Design review of a minibinder against Immunity protein 10

This site on Immunity protein 10, from Weeksellaceae, asks a binder to handle several kinds of chemistry at once. Its strands offer backbone groups that need hydrogen-bond partners, while aromatic and aliphatic side chains that favor burial lie beside charged ones that need water or a countercharge. All structures and effects on binding described here come from computational prediction, not from laboratory measurement.

The target sequence, which may be one domain of the protein, is: MDITNTAKEIFINDDSLISTSIEEIKFNKDEHGETQIQITISGFSKKSKFSKIGLLFNNIVEFNFYYNSDYIFYNIEAYKLIYFDNQIYLSLDPDESTDDKSENDSDFILAKRLELLL

The 68-residue starting binder is: NDDDDEQRVRYPLDDDDDNRVVEIEIEDDTLTLRFLEGAEPEIEDELEFDDIEIEFDIENGRIRGRLR

Predicted complex (target, then binder):
Amino acid sequence: MDITNTAKEIFINDDSLISTSIEEIKFNKDEHGETQIQITISGFSKKSKFSKIGLLFNNIVEFNFYYNSDYIFYNIEAYKLIYFDNQIYLSLDPDESTDDKSENDSDFILAKRLELLL
Amino acid sequence: NDDDDEQRVRYPLDDDDDNRVVEIEIEDDTLTLRFLEGAEPEIEDELEFDDIEIEFDIENGRIRGRLR
């Protein structure tokens, strides 16, 4: 299901990504040779309509993921999910001083299309 | 066994108490990161994947990807 321009409204309240866990991040080539990124997420609230989902990012503009000894994004404690300029942006380690995309955001994907996989 | 794509590493997540690792696996044209519990580390210096350069900076703990 294409959720590119509605994703921010989907993951709210009991369906929030807060306190969920990332099980897998997959990078692969589609049938046209373009890179896709899929994030598998589980551990939603028992009140959520979700239990385990995939976020499939297509038409990648930019991404950056960092691993370090204090790495925490596999359990989502904070995130930014923003739609702007026909692009979808997810940061899993956001700069909390602003609600907008920031140069200080980490662990992010910027793409033109996002699909929800159930 | 004869897994032709045998490119797999497991890096420890030092801030976890449960022997957690990030497993990085390259198979065919797919790169997969899995967050695992109870797995033993398997460490290599570099992995190669066509059209995505993945860099492991062990001293700073960074995995970076960029398209070529």

In the starting model, the binder's third strand pairs with the target backbone at E23, I25 and F27, and its fifth strand pairs at Y67 and N68. Binder F35 rests among target I22, I25, F73 and Y74. Each mutant is made from the current lead, initially this design, and compared with it.

With L67F, predicted binding comes out about equal to that of the current lead. The binder's loop leucine lies against target T35, I60 and F63. The larger phenylalanine leaves the mutant without a reliable placement, so its contacts cannot be read, and leucine stays.

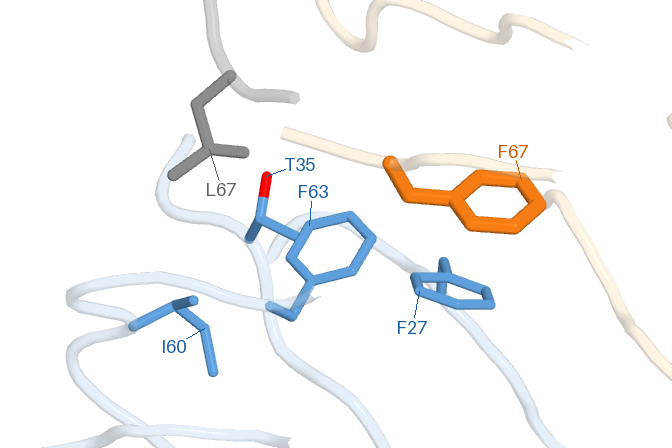
L67F laid onto the earlier pose, with the old side chain gray, the new one orange, and target F27, T35, I60 and F63 blue. In every panel, a dashed line is a polar contact in that particular model; the description keeps to bonds found in a majority of the models.

The R10Y mutant is predicted to bind worse and is dropped. Binder R10, in the first strand, has no lasting contact with the target. Tyrosine trades its positive charge for an aromatic ring and the pose is uncertain, so the contacts do not explain the loss.

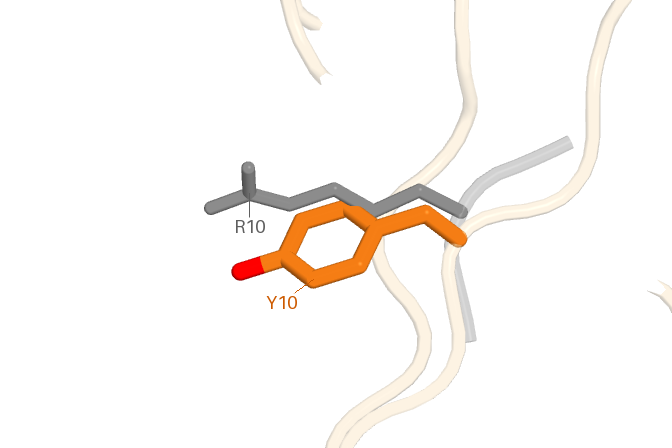
R10Y, with no target residue near enough to draw.

Relative to the current lead, L33F probably binds worse, as modelled. Binder L33, in the third strand, pairs with the backbone of target I25 and leans on target F27. The mutant cannot be placed with confidence. A rigid ring may fit poorly beside the paired strands.

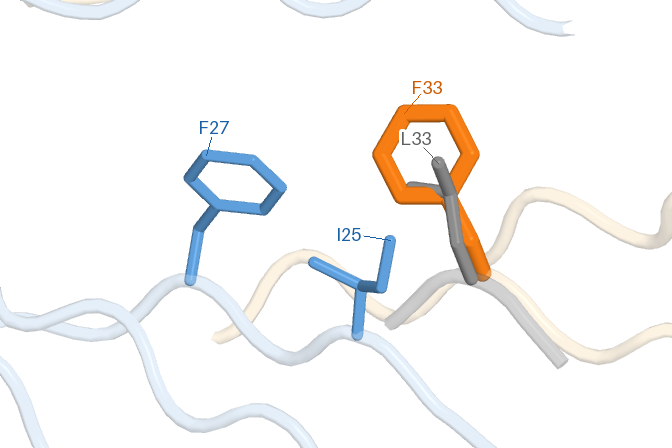
L33F with target I25 and F27.

After D14V, the binder is expected to bind more loosely. Binder D14 sits in a loop against target S69, and the valine mutant has no dependable pose. A branched hydrophobic residue may suit this loop and its polar neighbor less well than aspartate.

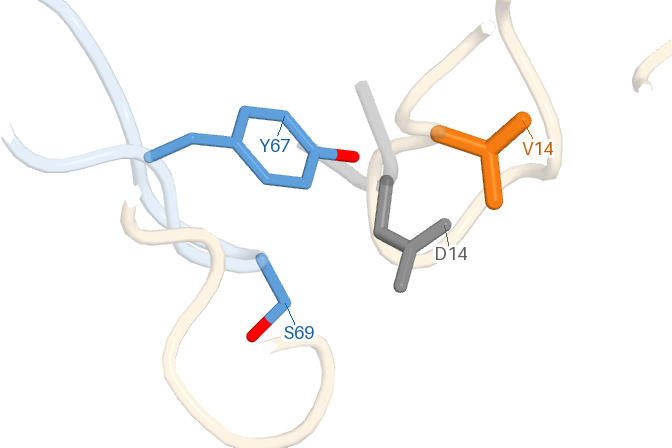
D14V laid onto the earlier pose, with target Y67 and S69.

With E53D, computed binding comes out far stronger, and this mutant becomes the current lead. The binder's loop glutamate has no steady partner, whereas aspartate forms a salt bridge with target K29. Being one methylene shorter, it plausibly holds the same charge in a better position. Binder D29 also meets target K29, and binder I54 settles against target T35 and F63. Binder L33, R62 and L67 give up packing against target F27, Y66 and T35, respectively, so the change reaches beyond the ion pair.

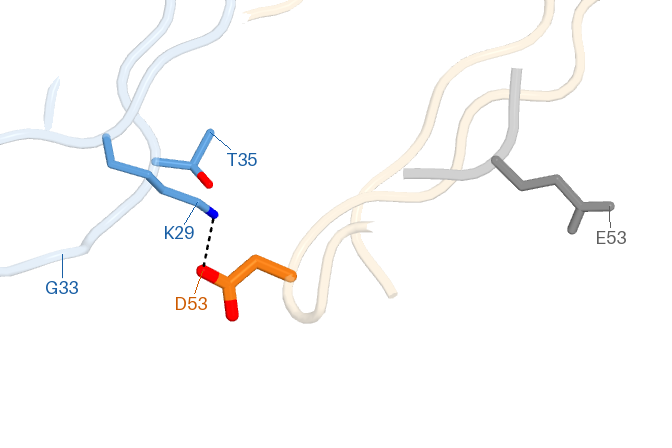
E53D with target K29, G33 and T35, the old binder laid onto the new pose.

The I63V mutant binds worse in the prediction and is set aside. Binder I63, in the fifth strand, holds target Y67 through both backbone hydrogen bonding and packing. The smaller valine instead pairs with target F65 and touches F27 as the pose shifts. Binder R20 and I24 gain contact with target I72 and Y67, but binder L13, F56 and G65 lose their respective links to target Y74, F27 and F65. Isoleucine's extra carbon may help seat the strand.

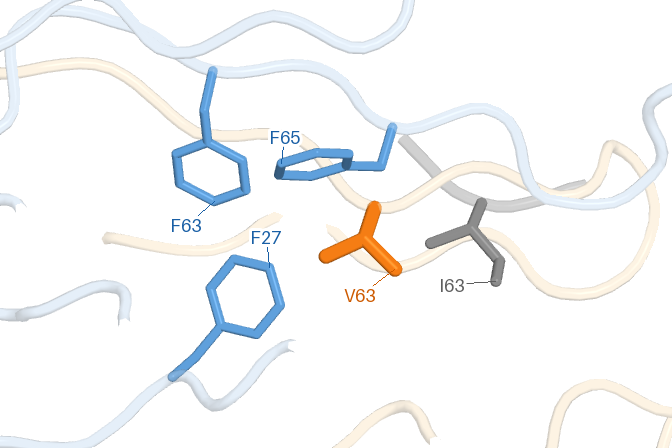
I63V with target F27, F63 and F65, the old binder laid onto the new pose.

Relative to the current lead, which now carries E53D, L67F is predicted to bind far worse. Either loop residue lies against target F63, but with phenylalanine, binder I54 leaves target F63, binder F56 leaves target F27, and binder I63 loses its backbone bond to target Y67. The ring may disturb the arrangement that comes with E53D, which would explain why the same mutation is about neutral in the starting design.

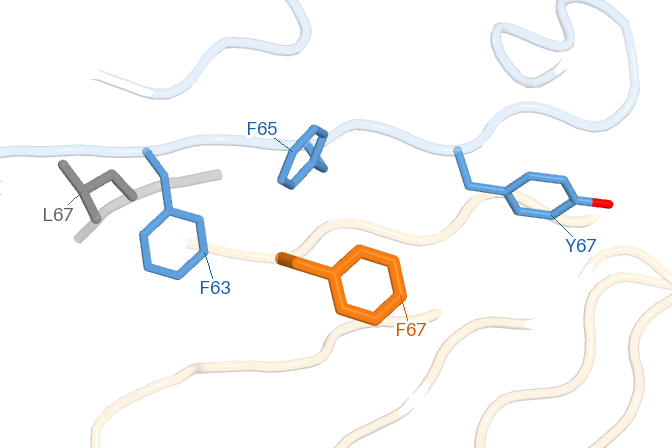
L67F with target F63, F65 and Y67, the old binder laid onto the new pose.

After E37R, the modelled binder likely binds more loosely. Neither residue at this third-strand position keeps a contact with the target. The charge reversal could act within the binder or over a distance, but the contacts offer no explanation.

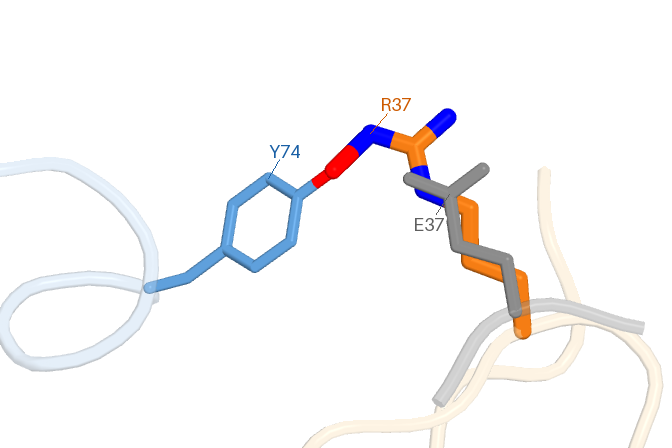
E37R with target Y74.

With D51A, predicted binding comes out weaker than for the current lead. Binder D51, in the same loop as D53, also forms a salt bridge with target K29, which alanine only grazes. Binder I54 loses target T35, while binder R62 regains target Y66. The missing carboxylate is the likely cost.

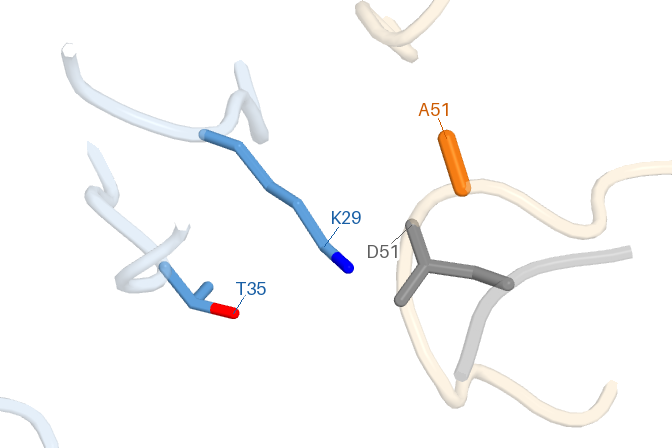
D51A with target K29 and T35.

The D51P mutant is dropped, with far worse computed binding. A backbone hydrogen bond to target K29 replaces the salt bridge, and binder I52 and R62 gain packing against target K29 and Y66. However, binder I54 loses target T35, and binder I63 loses both its packing and its backbone bond with target Y67. Both replacements for D51 remove the charge, and proline probably adds an unhelpful constraint on the loop.

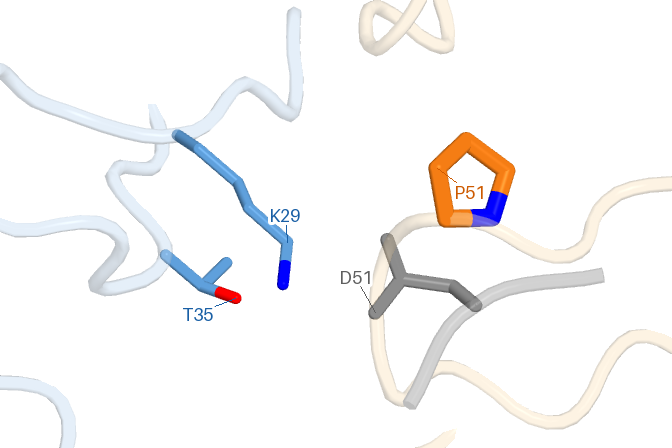
D51P with target K29 and T35.

Relative to the current lead, D53L is expected to bind far worse. Leucine cannot form the loop aspartate's salt bridge with target K29, and no trustworthy pose emerges. Taken with the glutamate result, this suggests that the position needs both negative charge and short reach.

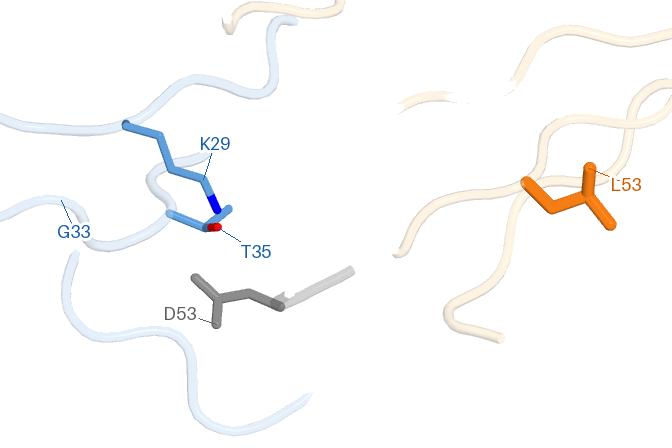
D53L laid onto the earlier pose, with target K29, G33 and T35.

After V22F, the binder is predicted to bind far more loosely. Binder V22, in the second strand, only brushes target Y67, while phenylalanine packs against it. Binder I63 switches backbone partners from target Y67 to F65 and binder L67 regains target T35, but binder L13 and F56 lose target Y74 and F27. The added bulk seems to improve local contact at the expense of the wider fit.

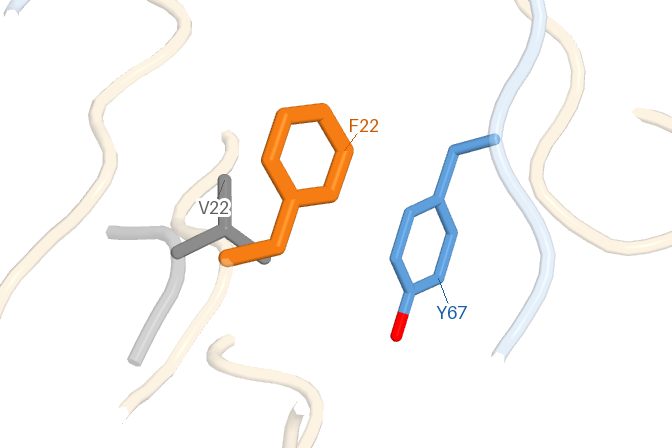
V22F with target Y67.

With G65P, modelled binding comes out far weaker. Binder G65, in the fifth strand, hydrogen-bonds to the backbone of target F65. Proline replaces that bond with packing against target F27 and F65. Binder L33 gains target F27 as binder F56 loses it, and binder D29 leaves target K29. Proline lacks an amide hydrogen and restricts the backbone, so it probably disrupts strand pairing.

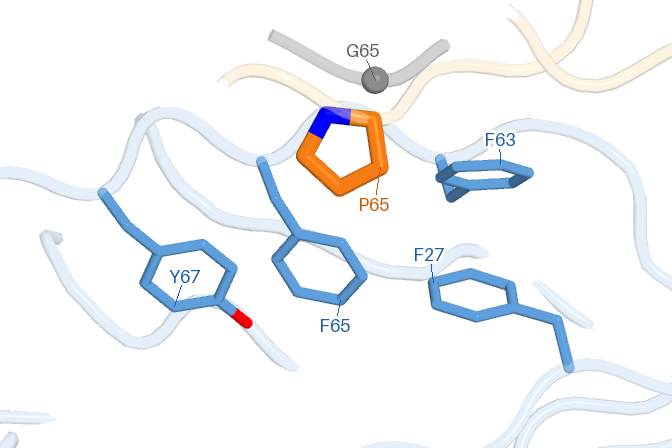
G65P with target F27, F63, F65 and Y67.

The F56W mutant brings no clear gain or loss in predicted binding and is not carried forward. Binder F56, in the fourth strand, rests on target F27, while tryptophan finds no steady target partner. That aromatic contact therefore appears dispensable.

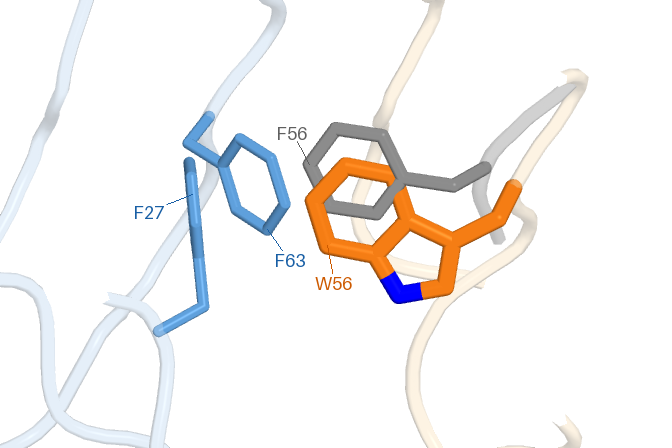
F56W with target F27 and F63.

Relative to the current lead, F56M is predicted to bind better, and it is kept. Methionine also gives up target F27 without finding another partner. Elsewhere, binder I24 packs against target Y67, binder D53 hydrogen-bonds to target T35, and binder G61 replaces I63 as the backbone partner of target Y67. Binder R64 and G65 lose their links to target Y66 and F65. The benefit looks indirect: a flexible side chain may let the strands settle in a way that neither aromatic residue allows.

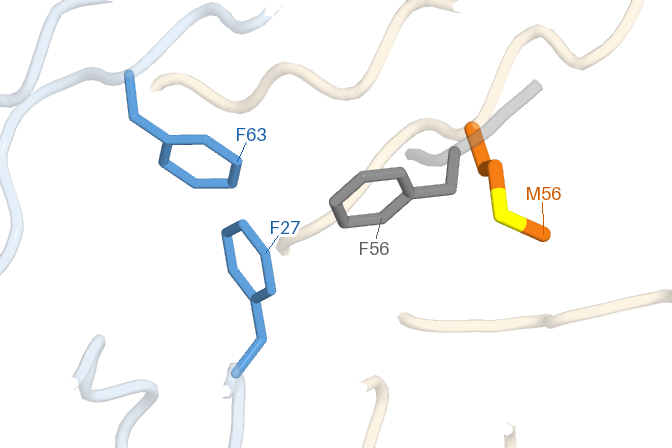
F56M with target F27 and F63.

After N60A, the binder is expected to bind much as before, and asparagine stays. Both residues in this binder loop only skim target Y66, which suggests that the side-chain amide contributes little.

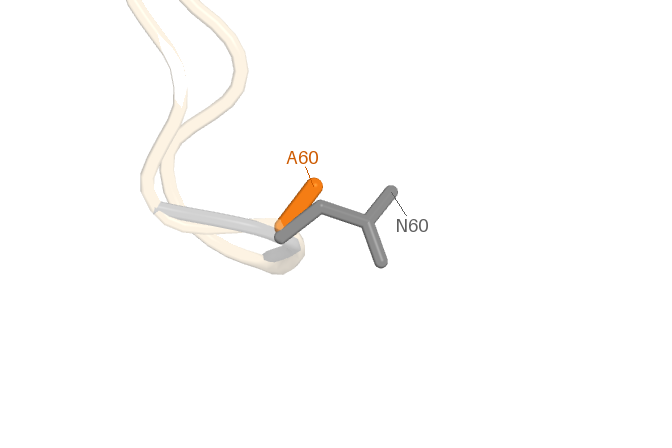
N60A, with no target residue near enough to draw.

The best design overall carries E53D and F56M. It has a confidently modelled interface and is predicted to bind far better than the start.

Its sequence is: NDDDDEQRVRYPLDDDDDNRVVEIEIEDDTLTLRFLEGAEPEIEDELEFDDIDIEMDIENGRIRGRLR

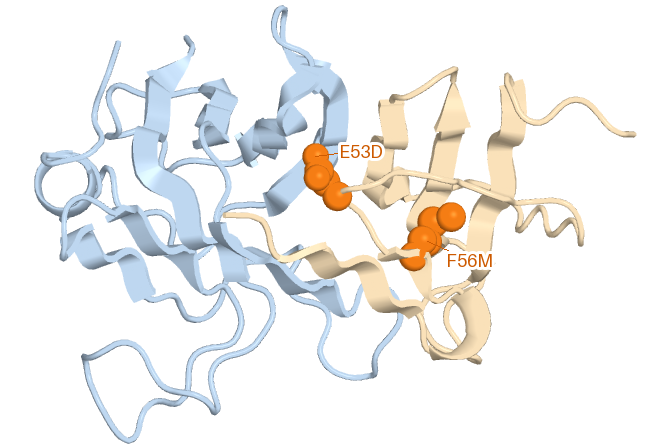
The whole final complex, with the target pale blue, the binder pale orange, and the side chains changed by E53D and F56M as orange spheres.

The predictions favor a binder that pairs its backbone along both target segments. In the final model, binder L31, L33 and F35 pair with target F27, I25 and E23, while binder G61, I63, G65 and L67 pair with target Y67, F65, F63 and V61. Hydrophobic side chains cover the surface around them. Binder F35 fills the patch at target I22, I25, F73 and Y74, and the binder's aliphatic V22, I24, L31, L33, I54, I63 and L67 together cover target F27, F63 and Y67.

Among the charges, the clearest predicted preference is for aspartates at binder positions 51 and 53, facing target K29. Binder R34 and R66 also form salt bridges with target E24 and E62, though no mutant tests them. Within the binder, the models favor methionine at 56, isoleucine over valine at 63, and keeping R10, D14 and E37, the last three for unclear reasons. They argue against removing the acids that face target K29, placing proline at binder positions 51 or 65, and enlarging binder positions 22, 33 or 67 to phenylalanine.